# Reading the interface between a minibinder and a nucleotidyltransferase domain

The target was a polymerase beta nucleotidyltransferase domain-containing protein from unclassified Spirochaetota, possibly just one domain of it.

Target sequence: MLNYSIDFDYEKKYLEILKNIILFKCKDTNCKIFLFGSRARQKYRRDSDYDIGFENIDKKTFLKLKWDIEIEIEESIVPHSIDLINFDEADNNFKKYALKDIIVWKN

Starting minibinder, 69 residues: QSLAELVEAIKNYSEEQQKARLQELLEEARRSGKVSKALERIFEELLNSPEFKDYFEFFIDVVKRREAR

Predicted complex (target, then binder):
């Protein structure tokens, strides 16, 4: 019971660290960046992945940023797995479902 | 010899030779446990890319930036 507030504080901390890393790496782009999946729908467990979507980014630029972000997040205190998804290349049925409940971080 | 130096050394090899050498390095890293999970995934993503040659030099840059930290 008392552990709920401690878990909430840790989750908020990790989300802010993750968001700050991603936004800094992508600051010179025009792409849209958003949280989606279980975290955006508020249907997640403490160990759930963070699903981050991107739109309006070319394939090569996305891969370069993805690799830089993954390395930096692994070297951070964030213990979670992250999924970085280029929605410009994603399946249309997947996008239709995923885009219903997003939290926009940039643009 | 660092990973960055090993990967730089094959910069001018054929794509086929680069892939073979990277596969060897990945297997050595798995046995030793010396490569991070993120870097291991990046190795695999590069090796499986149909545009391998376009991404290989960027992979070198990523490894160099990581080692400079």
């Amino acid at each position: 019971m008392l552990n709920y507030s401690i878990d909430f504080d840790y989750e908020k901390k990790y989300l802010e660290i993750l968001k700050n890393i991603i936004l800094f790496k992508c600051k010179d782009t025009n792409c849209k960046i958003f949280l989606f999946g279980s975290r955006a729908r508020q249907k997640y467990r403490r160990d759930s992945d963070y699903d981050i979507g991107f739109e309006n980014i070319d394939k090569k630029t996305f891969l370069k940023l993805k690799w830089d972000i993954e390395i930096e997040i692994e070297e951070s205190i964030v213990p979670h797995s992250i999924d970085l998804i280029n929605f410009d290349e994603a399946d249309n049925n997947f996008k239709k479902y995923a885009l219903k409940d997003i939290i926009v971080w940039k643009n | 010899q660092s990973l960055a130096e090993l990967v730089e050394a094959i910069k001018n090899y054929s794509e086929e030779q680069q892939k073979a050498r990277l596969q060897e390095l990945l297997e050595e890293a798995r046995r030793s446990g010396k490569v991070s999970k993120a870097l291991e995934r990046i190795f695999e993503e590069l090796l499986n890319s149909p545009e391998f040659k376009d991404y290989f030099e960027f992979f070198i840059d990523v490894v160099k930036r990581r080692e400079a930290r």

The site was a helical stretch of the target, with Lys59, Lys60, Lys64 and Lys66 toward one end and Asp68, Glu70, Glu74 and Glu75 toward the other. Among these charges lay the hydrophobic Leu63, Trp67 and Ile71. The binder faced this surface with helices 3 and 4 and their neighboring loops.

All structures and binding outcomes here came from computation, and none was measured. Each variant was built on the running best, which at first was the starting design.

## 1. Tyr55Lys

Binder Tyr55, in helix 4, rested against target Lys60 and Leu63. Against the running best, the Tyr55Lys variant lost on predicted affinity.

The lysine still reached Leu63, but neither it nor binder Asp54 touched Lys60, and binder Ser36 lost its hydrogen bond to target Glu74. A flexible cation probably made a poor substitute for a broad ring among the target's lysines.

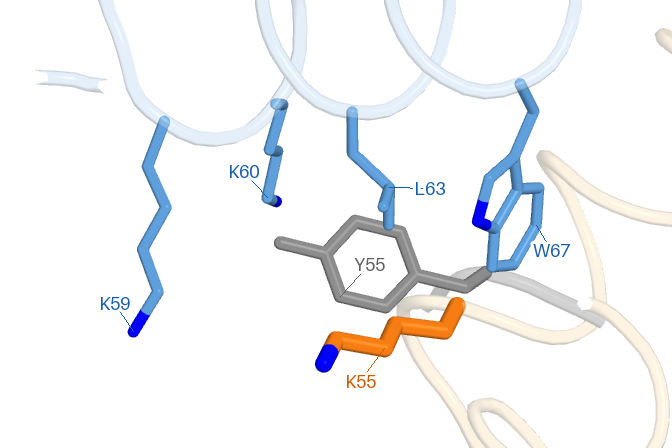
Tyr55Lys is shown with the old side chain in gray, the new one in orange, and target Lys59, Lys60, Leu63 and Trp67 in blue. Each close-up shows one of several predicted models, with close polar atoms joined by dashes; the text follows the consensus of the predictions, so the two can differ.

## 2. Glu45Leu

Binder Glu45, in helix 3, formed a salt bridge with target Lys66 and a hydrogen bond to Trp67, while sitting near the similarly charged Glu70. The computed call for Glu45Leu was greatly weakened binding.

The binder could no longer be placed reliably on the target. Leucine can form neither polar interaction, and that loss probably outweighed any relief from repulsion.

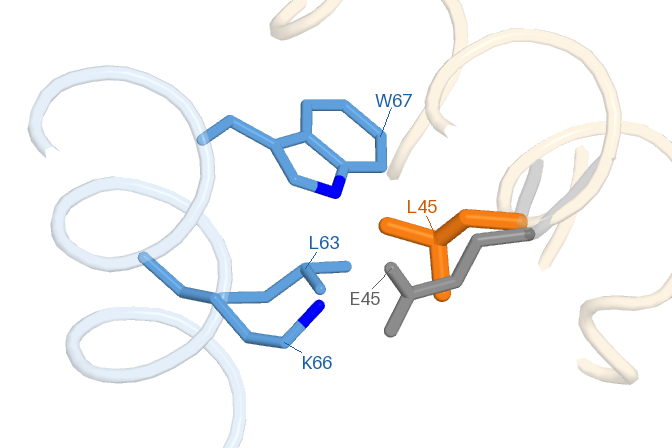
Glu45Leu is overlaid on the earlier design's pose, beside target Leu63, Lys66 and Trp67.

## 3. Ser49Leu

Binder Ser49, in the loop between helices 3 and 4, had no lasting contact with the target. The Ser49Leu variant's predicted affinity rose far above that of the starting design, and it became the running best.

Leu49 settled against target Leu63 and Trp67, although binder Asp54 lost touch with target Lys60. The likely benefit was burial of hydrophobic surface that the small, polar serine had left uncovered.

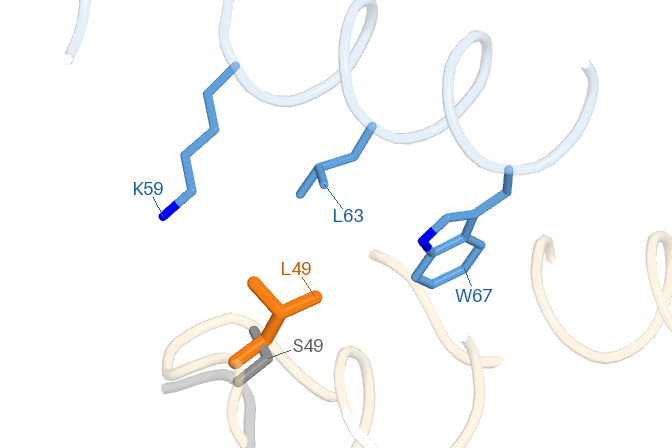
Ser49Leu is shown with target Lys59, Leu63 and Trp67.

## 4. Ile42Lys, Glu51Asp, Phe58His and Arg65Ala

In helix 3, binder Ile42 touched target Trp67 and Ile71, while loop residue Glu51 paired with target Lys59. In helix 4, Phe58 lay against target Lys64 and Trp67, and Arg65 paired with target Asp68. For this variant, the modelled strength of binding shrank sharply.

Lys42 kept the packing and added a salt bridge to target Glu70, and His58 hydrogen-bonded to target Asp68 and the Lys64 backbone. However, Asp51 and Ala65 were disengaged, and the backbone of binder Lys37 and Ala38 let go of target Glu74. These losses, or a charge beside the hydrophobic patch, may have done the harm, but no single mutation could be blamed.

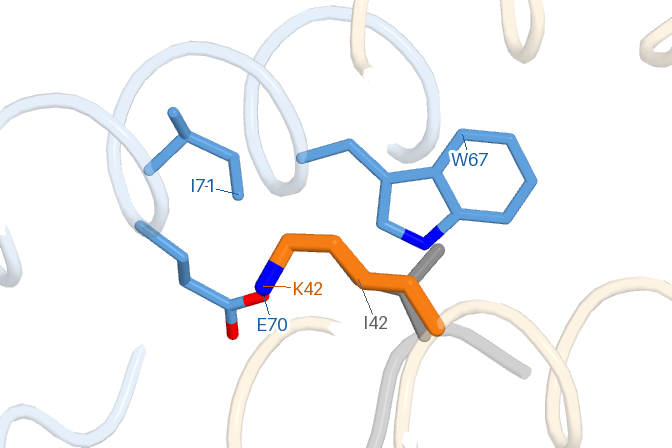
Ile42Lys is shown with target Trp67, Glu70 and Ile71.

## 5. Ala38Val

Binder Ala38, early in helix 3, touched target Glu74 and hydrogen-bonded to it through the backbone. Adding Ala38Val was predicted to make binding little different, so it was not kept.

Valine spread across target Glu70, Ile71 and Glu74, but the backbone bonds from binder positions 37 and 38 disappeared. Extra packing may have roughly paid for the lost hydrogen bonding.

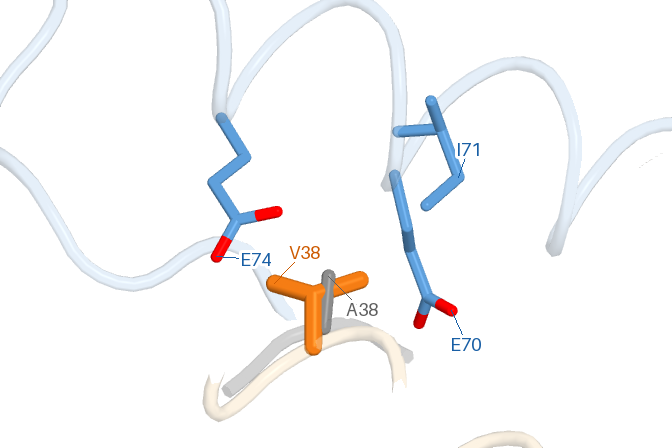
Ala38Val is shown with target Glu70, Ile71 and Glu74.

## 6. Arg66Trp

Binder Arg66, late in helix 4, leaned on target Ile71 and formed a salt bridge with Glu75. The Arg66Trp variant roughly tied with the running best on predicted affinity and did not replace it.

Tryptophan kept the Ile71 contact without the salt bridge, and binder Leu39 drifted off Ile71. Either the exposed charge pair was worth little, or the large ring made up for it.

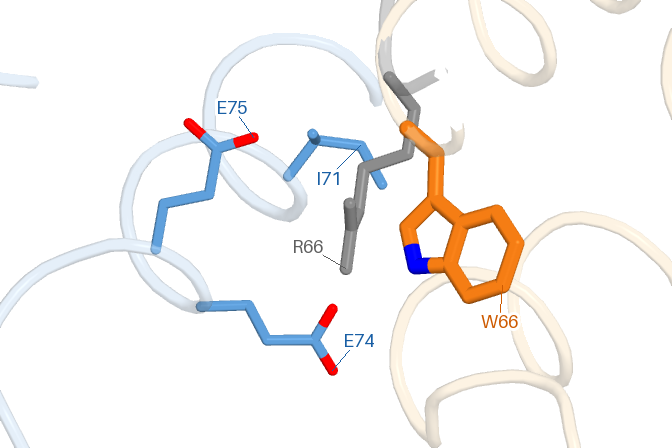
Arg66Trp is shown with target Ile71, Glu74 and Glu75.

## 7. Ala38Leu, Ile42Val, Glu45Pro and Phe59Tyr

Binder Ala38 contacted target Glu74, Ile42 covered target Trp67 and Ile71, and Glu45 held target Lys66 and Trp67. Binder Phe59 met Trp67 from helix 4. Binding was computed to be much weaker than for the running best.

No dependable pose emerged. Proline was a plausible culprit, since it disrupts helices and removed the Glu45 carboxylate, but its effect could not be separated from the others.

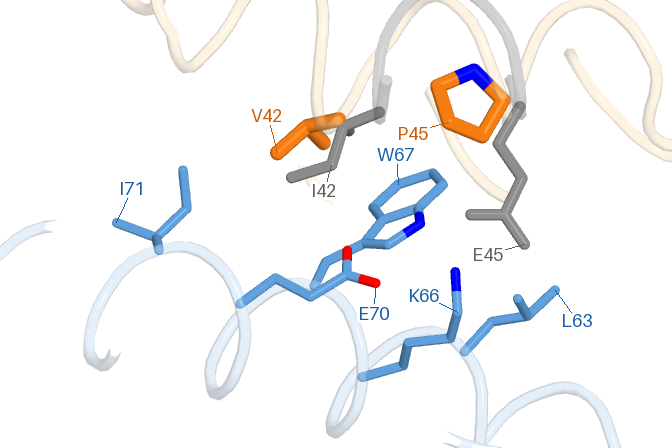
Glu45Pro and Ile42Val are overlaid on the earlier design's pose, near target Leu63, Lys66, Trp67, Glu70 and Ile71.

## 8. Ser36Thr, Ala38Lys, Leu39Met and Arg69Lys

Binder Ser36 and Ala38 hydrogen-bonded to target Glu74, and Leu39 touched target Ile71. The binder's terminal Arg69 paired with target Glu75, close to target Lys25. This variant's expected affinity sank far below that of the running best.

Thr36 and Met39 kept their partners, Lys38 traded Glu74 for a salt bridge with target Glu70, and Lys69 paired with target Glu72 and Glu75. Elsewhere, binder Lys37 lost its backbone bond to Glu74, and binder Val62 left target Trp67. The contacts did not clearly explain so large a drop, but added salt bridges were evidently no guarantee of a gain.

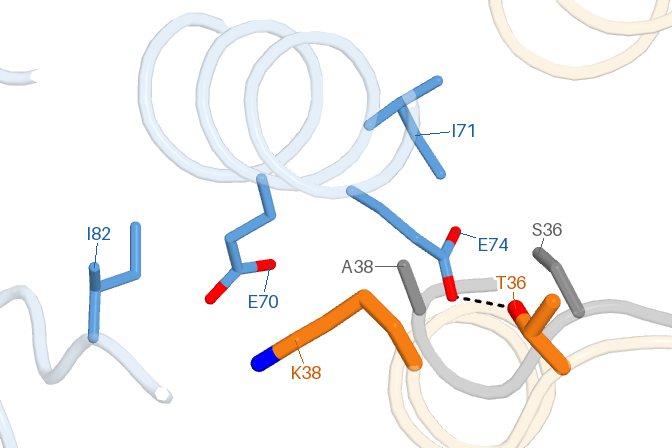
Ala38Lys and Ser36Thr are shown with target Glu70, Ile71, Glu74 and Ile82.

## 9. Leu46Met

Binder Leu46, in helix 3, sat against target Trp67. For the Leu46Met variant, the predicted strength of binding shrank.

Methionine still reached Trp67, but binder Tyr55 lost its contact with that ring, and binder Leu39 came off target Ile71. Branched leucine perhaps supported the surrounding packing better than the longer, more flexible methionine.

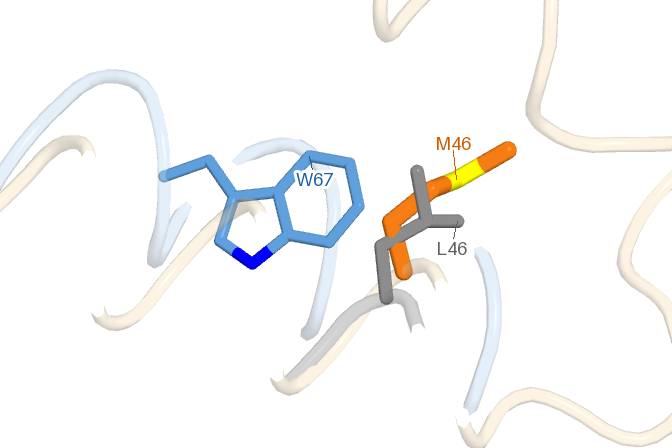
Leu46Met is shown with target Trp67.

## 10. Phe58His

Binder Phe58 lay against target Lys64 and Trp67. Adding Phe58His alone was expected to make binding tighter, and it was carried forward alongside Leu49.

Histidine gave up Trp67 but stayed on Lys64, hydrogen-bonding to its backbone and to target Asp68. Binder Asp54 and Tyr55 also gained packing on target Lys60 and Lys64, respectively. A polar ring apparently suited this edge of the hydrophobic patch, a benefit that the accompanying mutations had presumably masked in variant 4.

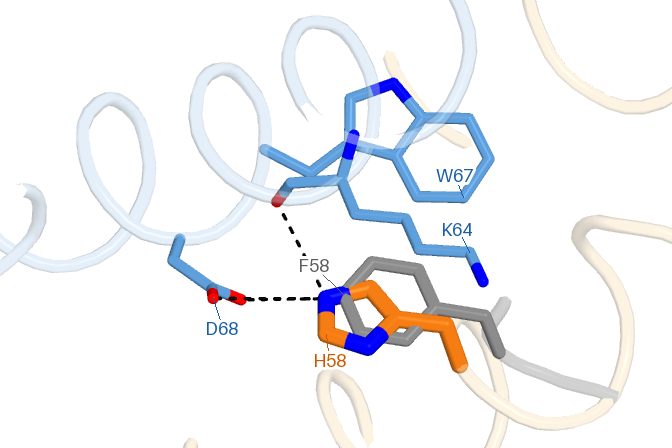
Phe58His is shown with target Lys64, Trp67 and Asp68.

## 11. Glu40Gln

Binder Glu40, in helix 3, made no persistent contact with the target. Against the running best, Glu40Gln came out about even on computed affinity and was left behind.

Glutamine found no partner either, so this charge probably lay too far from the interface to matter much.

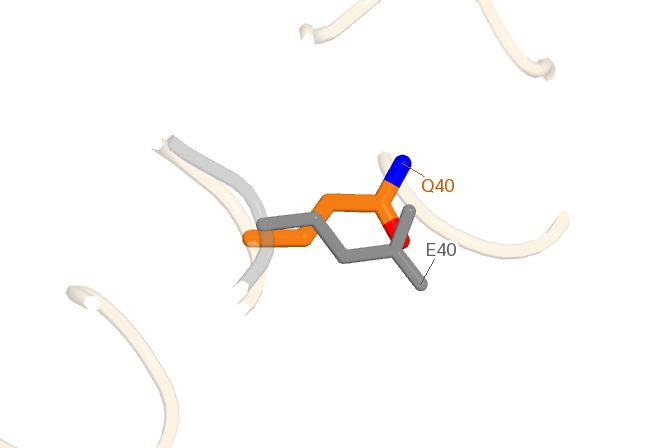
Glu40Gln is shown with no target residue near enough to draw.

## 12. Gln17Glu, Ala38Val, Arg66Trp and Arg69Gln

Binder Gln17, in helix 2, had no stable target partner, and by now neither did Arg69. Ala38 contacted target Glu74, and Arg66 engaged target Ile71 and Glu75. The prediction for this combination was improved binding, making it the running best.

Val38 lay against target Glu70 and Glu74, while Trp66 touched Ile71 and hydrogen-bonded to Glu74. Gln69 bonded to the Ile71 backbone and rested on Glu75, and Glu17 stayed out of contact. The binder's backbone bonds to Glu74 were lost, as was packing on Ile71 by binder Leu39 and Ile42.

Ala38Val and Arg66Trp had each been about neutral on the previous running best. The gain might therefore have come from Gln69, Glu17 or the mutations acting together.

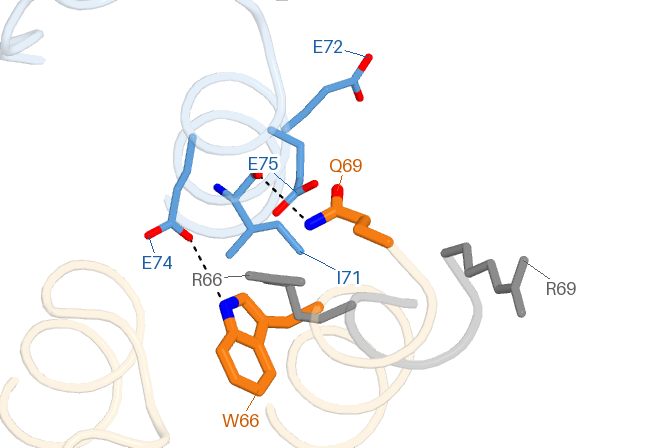
Arg66Trp and Arg69Gln are shown with target Ile71, Glu72, Glu74 and Glu75.

## 13. Ile42Asp

Binder Ile42 now touched only Trp67 on the target. The Ile42Asp variant's modelled affinity fell far below that of the running best.

Aspartate remained against Trp67 but brought a negative charge close to target Glu70. Binder Asp54 also lost target Lys60, and His58 lost its bond to the target's Lys64 backbone. Repulsion and the cost of partly burying a carboxylate were the likely causes.

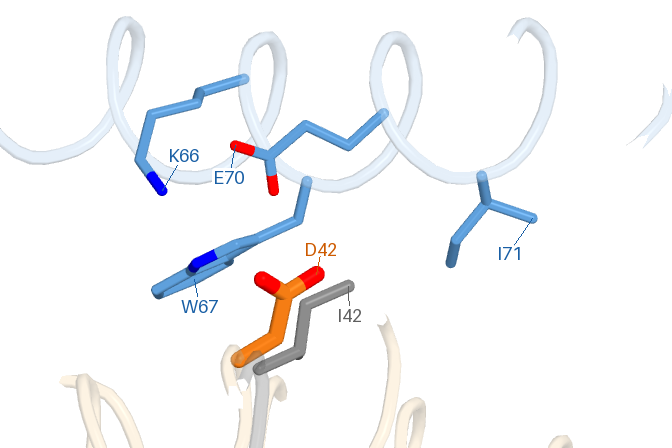
Ile42Asp is shown with target Lys66, Trp67, Glu70 and Ile71.

## 14. Glu45Arg

Binder Glu45 still linked target Lys66 and Trp67, with Glu70 nearby. With Glu45Arg, the expected strength of binding dropped steeply.

Arginine lay on Trp67 and formed salt bridges with target Glu70 and Glu74, but the binder shifted. Its Ser36 and Val38 left Glu74, while Val38, Arg41 and Trp66 engaged target Glu75. Together with Glu45Leu, this suggested that glutamate's particular interactions held the binder in register.

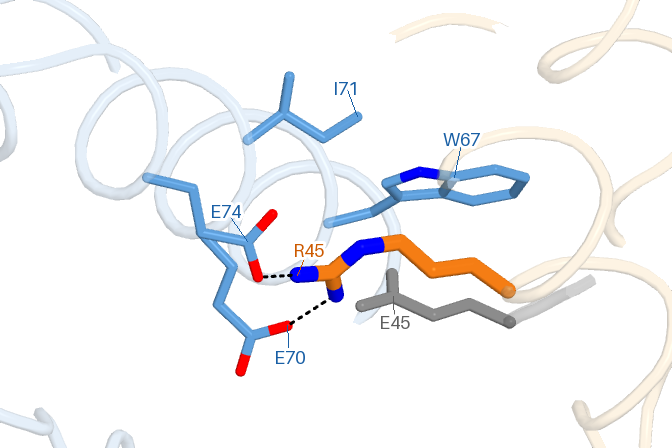
Glu45Arg is shown with the old binder overlaid on the new pose, beside target Trp67, Glu70, Ile71 and Glu74.

## 15. Asp54Val

Binder Asp54, in helix 4, touched target Lys60 and formed a salt bridge with it. Adding Asp54Val was predicted to leave binding about the same, so aspartate stayed.

Valine preserved the packing without the charge. The salt bridge was probably a modest contributor, as is common where water competes for both partners.

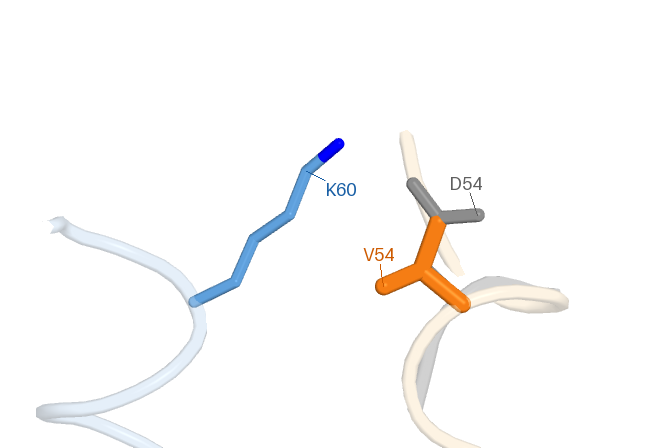
Asp54Val is shown with target Lys60.

## 16. Ser36Asn, Leu46Pro, Phe59Lys and Gln69Ser

Binder Ser36 hydrogen-bonded to target Glu74, Leu46 and Phe59 both touched target Trp67, and Gln69 met target Ile71 and Glu75. Against the running best, this variant lost heavily on predicted affinity.

Its placement was too uncertain to read contacts from. A proline in helix 3 and a charge in place of Phe59 could each have disrupted the packing around Trp67, though neither was tested alone.

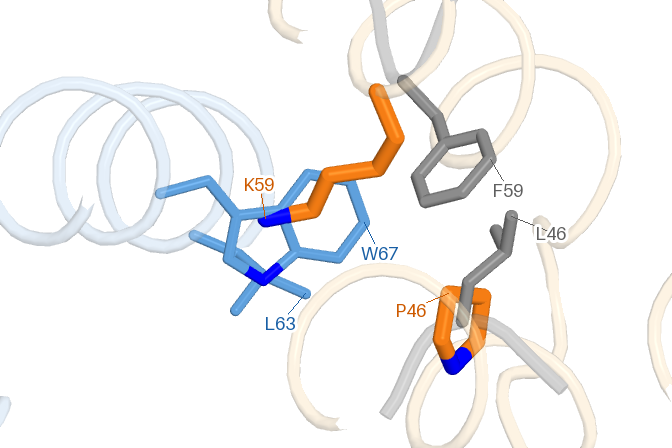
Phe59Lys and Leu46Pro are overlaid on the earlier design's pose, near target Leu63 and Trp67.

## 17. Glu51Met

Binder Glu51, in the loop before helix 4, paired with target Lys59. The computed call for Glu51Met was essentially unchanged binding, and the running best stood.

Methionine leaned on target Lys60 instead, and binder Asp54 gained a backbone hydrogen bond with target Lys64. One peripheral interaction seemed to have substituted for another.

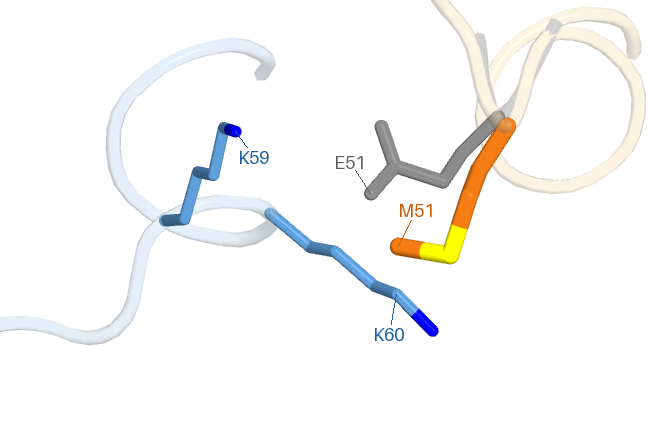
Glu51Met is shown with target Lys59 and Lys60.

## The overall best design

Variant 12 was the overall best, carrying Gln17Glu, Ala38Val, Ser49Leu, Phe58His, Arg66Trp and Arg69Gln. It was predicted to bind far better than the starting design, with a confidently modelled interface.

Final sequence: QSLAELVEAIKNYSEEEQKARLQELLEEARRSGKVSKVLERIFEELLNLPEFKDYFEHFIDVVKRWEAQ

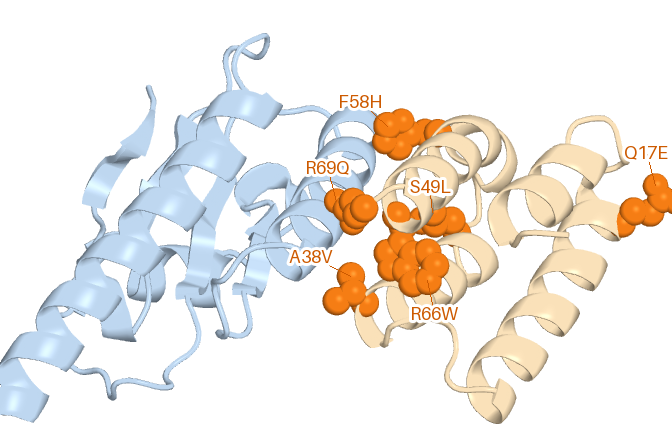
The whole final complex is shown with the target in pale blue, the binder in pale orange, and side chains that differ from the start as orange spheres.

## What this target wants from a binder

The predictions favored hydrophobic cover around target Trp67 and Leu63, supplied by binder Ile42, Leu46, Leu49, Tyr55, Phe59 and Val62. Extending that cover with leucine at position 49 gave the largest predicted gain.

They also favored well-placed polar groups at its border: glutamate at binder position 45 for target Lys66 and Trp67, and histidine at 58 for target Asp68 and the Lys64 backbone. At the acidic end, binder Ser36, Val38, Trp66 and Gln69 made a compatible uncharged set, although their separate contributions remained unresolved. Binder positions 40, 51 and 54 each tolerated losing their charge.

The predictions argued against replacing binder Glu45, putting aspartate at 42 or lysine at 55, and swapping Leu46 for methionine. Helical prolines and lysines at 42 or 59 also looked risky, though they appeared only in combinations. New salt bridges to the target's glutamates were not worth pursuing at the expense of the packing and hydrogen bonding around Trp67.